Scientist: A loop proline, ringed by binder side chains, marks this site on a transcriptional regulator from Pseudomonadota.

The target sequence is: MKKTAAPADSGKPIEPILPRVGLSKWAQIAPFIPMCRESWRKLGLAGKAPQPIRMSRTHSCYSNAEVHWWLQHPLGYAMAPHEGQEAA

The starting nanobody, numbered sequentially, is: QVQLVESGGGSVQAGGSLRLSCAASGYTDSIISMAWFRQAPGKGDERVAVIYTKEGFTNYADSVKGRFTISQDNAKNTVYLQMNSLKPEDTALYYCASLYLDSYGNAVYNWGQGTQVTVSS

A model of the two together, with the target as the first chain:
Amino acid sequence: MKKTAAPADSGKPIEPILPRVGLSKWAQIAPFIPMCRESWRKLGLAGKAPQPIRMSRTHSCYSNAEVHWWLQHPLGYAMAPHEGQEAA
Amino acid sequence: QVQLVESGGGSVQAGGSLRLSCAASGYTDSIISMAWFRQAPGKGDERVAVIYTKEGFTNYADSVKGRFTISQDNAKNTVYLQMNSLKPEDTALYYCASLYLDSYGNAVYNWGQGTQVTVSS
């Protein structure tokens, strides 16, 4: 068997990428989050991870910039102003 | 680029222990976290442990909590997975992954080739 771009993960697509800006749904950020969705939700309620942005009654997203900030500072994350809170 | 080399796999009896190593080389300053994944026959990939190398944050899959420990040696750019109280269901190809920032600032994964762990009853 030959691998070309991604590890041999039984036919999974080529590596996911999390862009540094924009919005993503849970399914798009999940590969980068080191815990299950429920644990992530609880961290967000405690102010220790990004909370979702409600786009409509049935839609919510995460800021990629906020997720990137958390990924780089998971213990030091705060809801204080940082690059992910800038006006779009 | 980051290159990853795993070692330490093998065969053990249930209840035994193994320690896996993953050595990273190349542009290791861009690494956000190092993780261990496993793929059992006929199953999808499972992230079993992760360590954020600069702050030391760790997390584990429920299936391995209390039995596996991820750790690092920053001087050697190496992470370890100590696997205790092994069970036959832990049999899998274990591979290391790094989450790193590419030149555009995007978060992406890089993968090792894997090391086989087989636990017999």

Colleague: That proline is Pro34. All structures and binding changes here are computed, with none measured. The binder's CDR2 covers target Pro34 and the stretch from Trp70 to Gly76, while CDR3 meets Ile17 to Arg20, Pro31, Phe32 and Leu71.

Scientist: What do the binder mutations Tyr52Arg, Phe57Leu, Tyr104Trp and Tyr109Phe do together?

Colleague: They bring a large predicted loss. The variant cannot be placed reliably, so its contacts are unknown. Removing CDR2's rings from target Pro34, Trp70 and Pro74 may contribute, but no mutation is isolated.

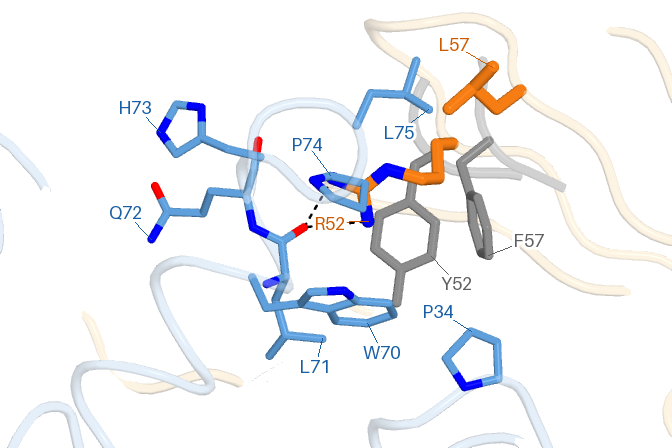
Tyr52Arg and Phe57Leu near target Pro34, Trp70 and Pro74, with old side chains gray, new ones orange and target residues blue. Throughout, dashed lines are the polar contacts of just the one model drawn; only those that persist from model to model count as bonds in the text.

Scientist: What about Asn59Arg in CDR2?

Colleague: Predicted affinity increases, and this becomes the baseline. Asparagine only grazes target Pro34 and Met35, whereas arginine rests against Met35, probably thanks to its longer reach.

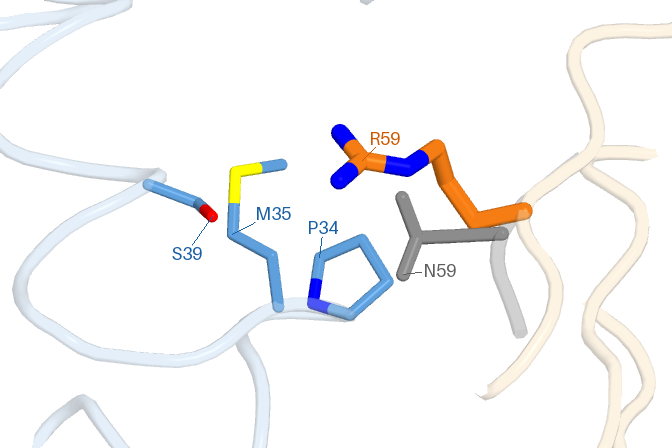
Asn59Arg beside target Pro34, Met35 and Ser39.

Scientist: And Glu55Asp, in the same loop?

Colleague: It is predicted to be harmless, with no gain, so the baseline stays. Either acid lies against target His73 and Leu75 and hydrogen-bonds to the Leu75 backbone, so the shorter one seems to reach far enough.

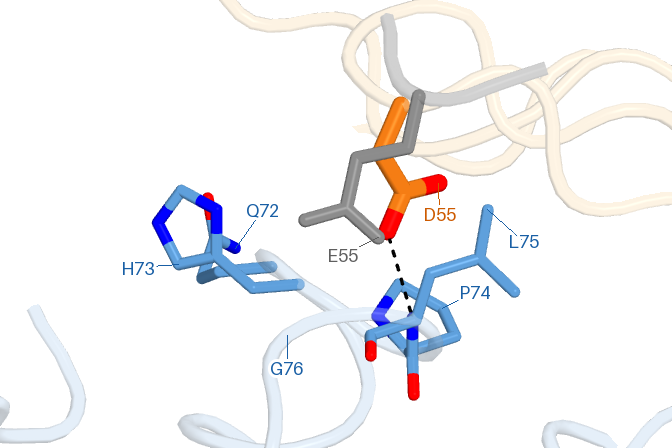
Glu55Asp beside target His73 and Leu75.

Scientist: How about Tyr52Asp, Leu99Ser, Asn106Gly and Tyr109Phe?

Colleague: That variant is a far poorer predicted binder, with no trustworthy pose. In the baseline, binder Tyr52 and Leu99 cover hydrophobic target residues including Phe32 and Leu71, while Asn106 and Tyr109 hydrogen-bond to the target backbone. The replacements plausibly sacrifice both kinds of contact.

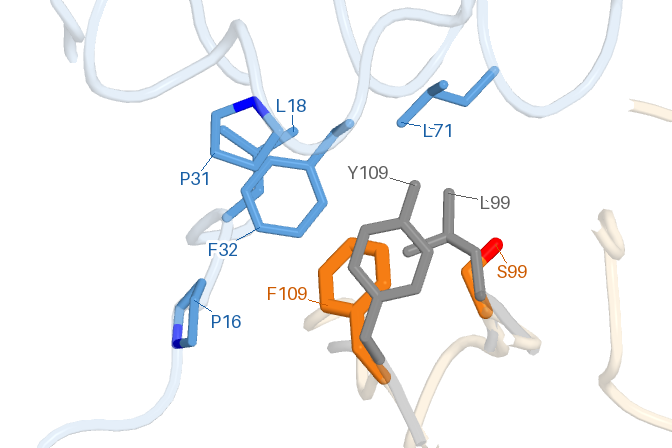
Tyr109Phe and Leu99Ser, overlaid on the earlier pose, near target Pro31, Phe32 and Leu71.

Scientist: What comes of Tyr52Phe, Glu55Ser, Arg59Asn and Tyr109Leu?

Colleague: Together they are predicted to destabilize the complex. Hydrogen bonds to the backbone of target Leu75 and Pro31 disappear, and packing on Trp70 and Met35 falls away. Binder Leu109 gains a backbone hydrogen bond with target Pro16, apparently too little to compensate.

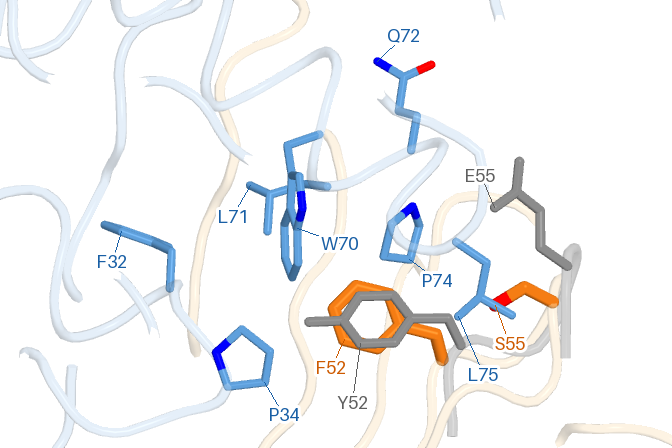
Tyr52Phe and Glu55Ser near target Pro34, Pro74 and Leu75.

Scientist: What does Lys54Arg do?

Colleague: Predicted affinity is essentially unchanged, and lysine stays. This CDR2 position seems peripheral: lysine makes no lasting target contact, and arginine just brushes Gln72. A new hydrogen bond from binder Tyr52 to the target Phe32 backbone brings no evident benefit.

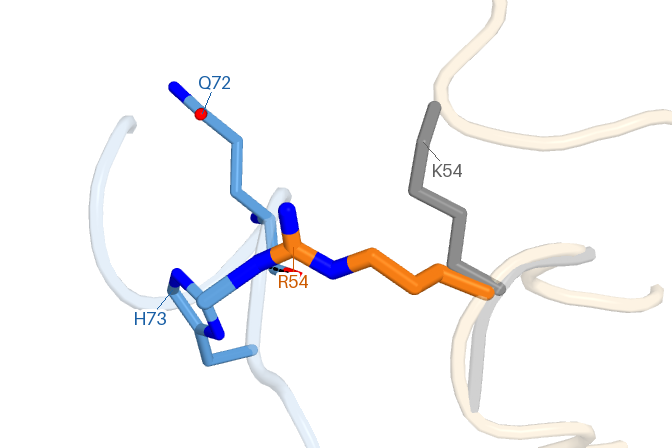
Lys54Arg near target Gln72 and His73.

Scientist: And Val50Thr, Glu55Asp, Val108Ala and Tyr109His?

Colleague: They give a predicted gain, and all enter the baseline. Binder Thr50 still meets target Pro34, and Asp55 keeps the Leu75 hydrogen bond. However, Ala108 largely releases target Ile17, and His109 retains Phe32 but drops the bond to Pro31. These contacts do not explain the gain, and no single mutation can take credit.

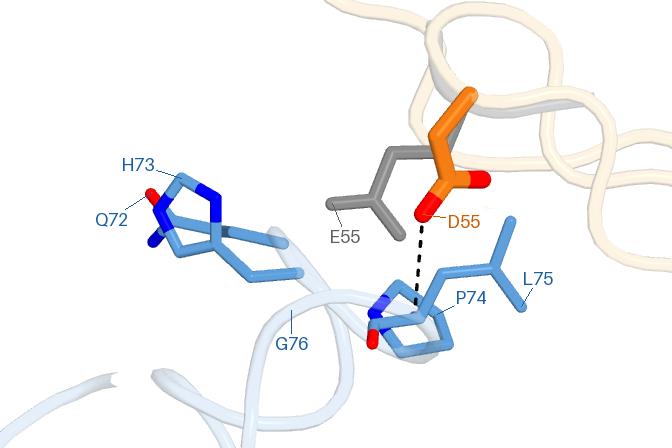
Glu55Asp alongside target Gln72 through Gly76.

Scientist: What about Tyr52Phe alone?

Colleague: It is predicted to be helpful and is carried forward. Both rings sit against target Pro34, Trp70, Leu71 and Pro74. Those surroundings are largely nonpolar, so shedding the hydroxyl may spare the cost of burying it. The same mutation appears in an earlier, poorer variant, which shows how a combination can hide one member's value.

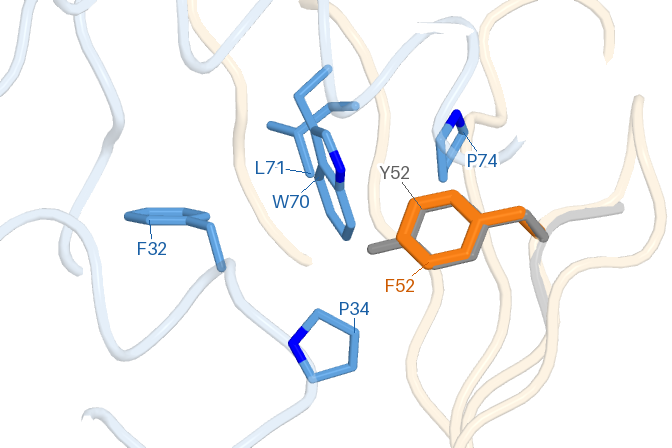
Tyr52Phe among target Pro34, Trp70, Leu71 and Pro74.

Scientist: How does Asp55Tyr fare?

Colleague: Predicted affinity decreases sharply. Tyrosine contacts target His73 and Pro74 and hydrogen-bonds to His73, but gives up the Leu75 backbone bond. Binder Phe57 also loses target Trp70, suggesting that the bulky ring disturbs neighboring packing.

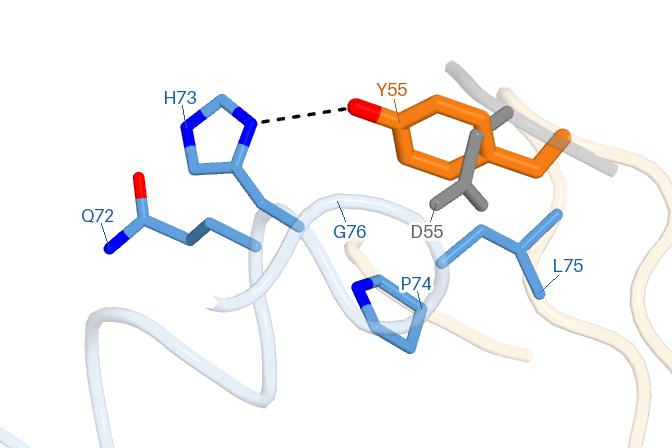
Asp55Tyr beside target His73, Pro74 and Leu75.

Scientist: What of Asp55Pro, Tyr104Pro, Asn106Ser and Ala108Val?

Colleague: The set is predicted to be very harmful, and its placement is too uncertain to describe contacts. It replaces the side chains bonded to the backbone of target Leu75 and Arg20, and the prolines could also distort both binder loops.

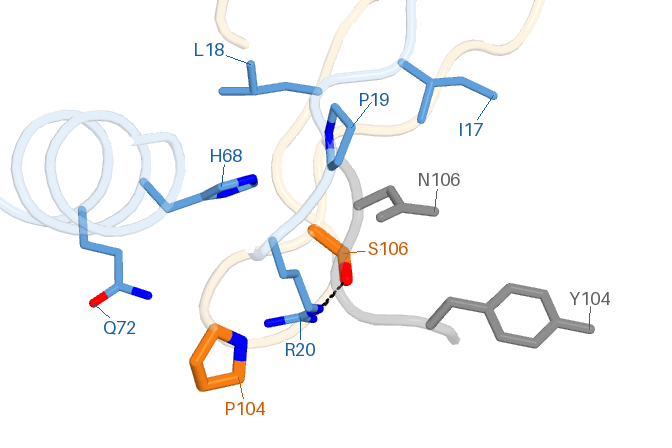
Asn106Ser and Tyr104Pro near target Ile17, Pro19 and Arg20.

Scientist: And Asn106Gln in CDR3?

Colleague: It causes a large predicted loss. Glutamine still touches target Ile17 and Pro19, but the hydrogen bond to the Arg20 backbone is gone and the binder shifts. Although the amide is the same, an extra methylene probably puts it out of register.

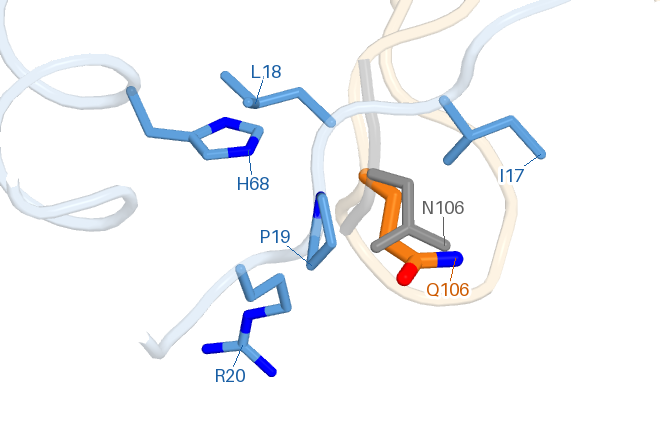
Asn106Gln beside target Ile17, Pro19 and Arg20.

Scientist: What happens next door, with Gly105Asp?

Colleague: The variant is a poorer predicted binder. Both residues merely skim target Arg20 and His68, so the contacts offer no explanation. Perhaps this loop benefits from glycine's backbone freedom.

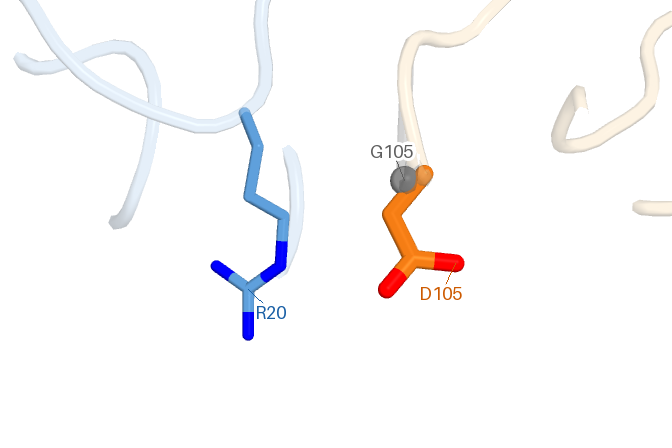
Gly105Asp near target Arg20.

Scientist: How about Asp55Glu, Phe57Ile, Leu99Val and Gly105Ser?

Colleague: They are predicted to destabilize the complex greatly. Binder Glu55 keeps the Leu75 bond, but Ile57 loses target Met35 and Trp70, and Val99 loses Leu71. Framework Arg47 also loses its bond to target Pro31. The smaller hydrophobic side chains may leave gaps that new contacts from binder Ala107 to target Phe32 and His68 cannot offset.

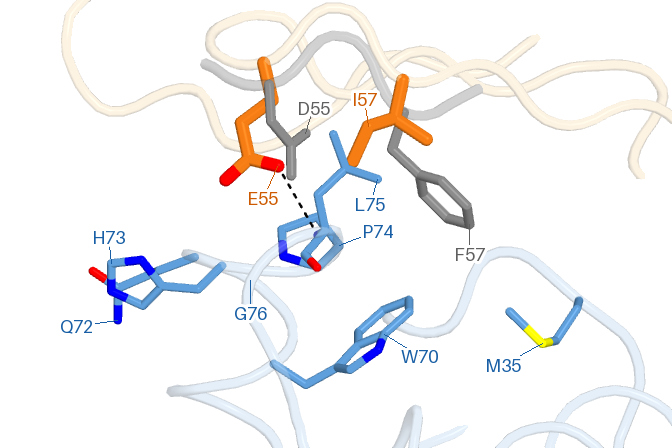
Asp55Glu and Phe57Ile near target Met35, Trp70 and Leu75.

Scientist: What does Asp55Ile do?

Colleague: Predicted affinity decreases steeply. Isoleucine lies against target Pro74 and Leu75, but its side chain cannot hydrogen-bond. As with tyrosine, the Leu75 bond vanishes and binder Phe57 leaves target Trp70, so hydrophobic contact seems a poor substitute here.

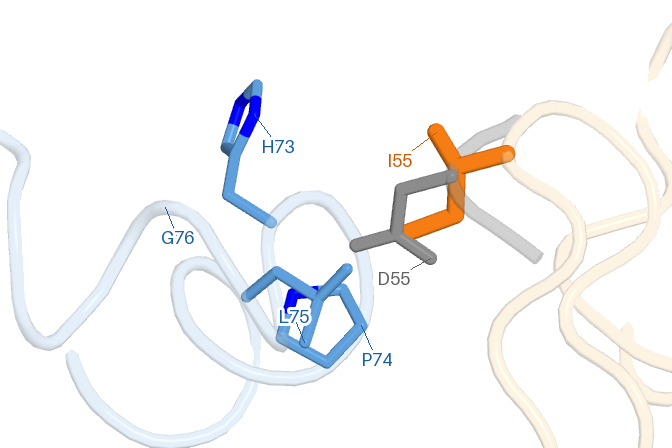
Asp55Ile beside target Pro74 and Leu75.

Scientist: And Arg59Asn by itself?

Colleague: It is predicted to be harmless, and the baseline keeps arginine. Asparagine loses target Met35 but now rests on Pro34, which it only grazes in the starting design. That may be why arginine's earlier advantage fades in this setting.

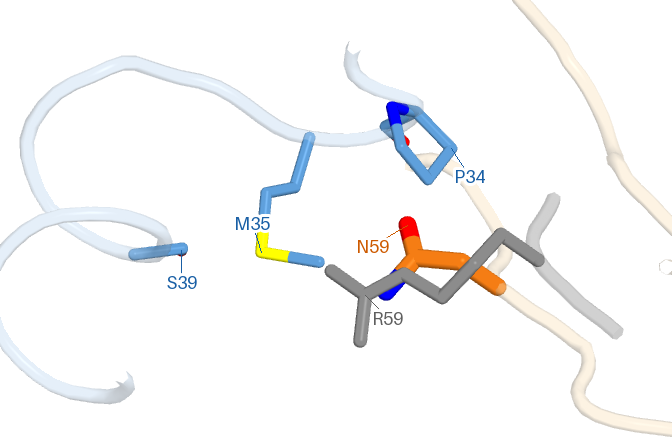
Arg59Asn beside target Pro34 and Met35.

Scientist: What about Phe52Tyr, Phe57Tyr, Leu101Gln and Gly105Thr?

Colleague: The result is a much poorer predicted binder, with no dependable pose. Hydroxyls join both rings that face the nonpolar patch around target Trp70 and Pro74, which could be costly. Binder Leu101 and Gly105 hardly meet the target, though replacing them might reshape CDR3.

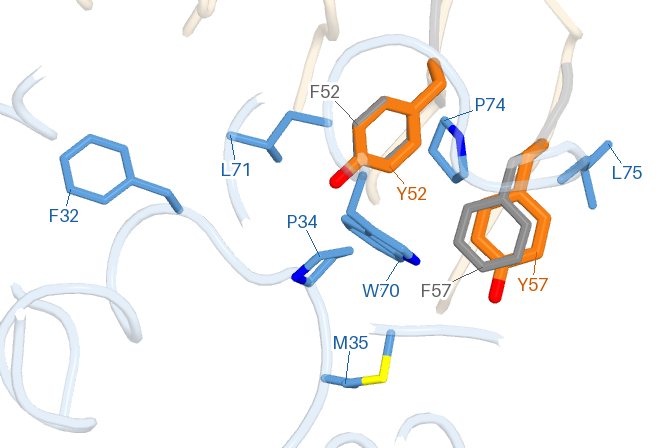
Phe52Tyr and Phe57Tyr, overlaid on the earlier pose, near target Pro34, Trp70 and Pro74.

Scientist: Which design is best overall?

Colleague: The one carrying Val50Thr, Tyr52Phe, Glu55Asp, Asn59Arg, Val108Ala and Tyr109His. It is a far better predicted binder than the start, with moderate confidence in its modelled interface.

Its sequence is: QVQLVESGGGSVQAGGSLRLSCAASGYTDSIISMAWFRQAPGKGDERVATIFTKDGFTRYADSVKGRFTISQDNAKNTVYLQMNSLKPEDTALYYCASLYLDSYGNAAHNWGQGTQVTVSS

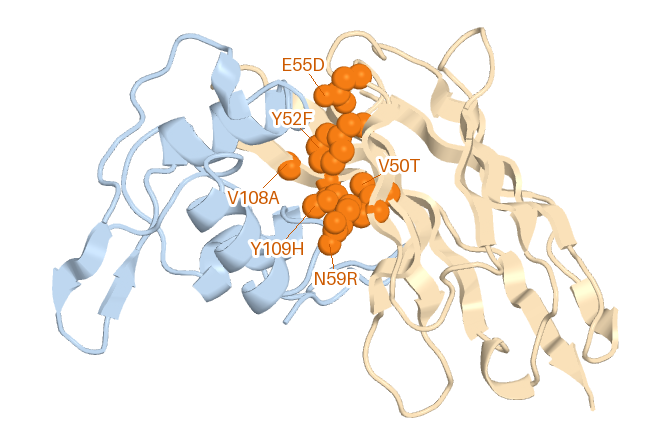
The final complex, with the target pale blue, the binder pale orange and side chains that differ from the start as orange spheres.

Scientist: So what does this target want from a binder?

Colleague: The predictions favor a hydrophobic center flanked by hydrogen bonds to the target's loop backbones. Binder Phe52 and Phe57 cover the patch around target Pro34, Trp70 and Pro74, while Leu99 spans Phe32 and Leu71. Phenylalanine is favored over tyrosine at 52, but support for keeping Phe57 and Leu99 comes only from contacts and combined mutations.

On the flanks, they favor aspartate or glutamate at binder position 55 for the target's Leu75 backbone, and asparagine at 106 for its Arg20 backbone. Binder Arg47 and Ala107 add bonds to target Pro31 and Leu18. Glycine is preferred to aspartate at 105, and the value of arginine at 59 depends on context.

They disfavor bulky hydrophobic residues at 55, a longer amide at 106, and combinations that shrink the central hydrophobic side chains or make them more polar.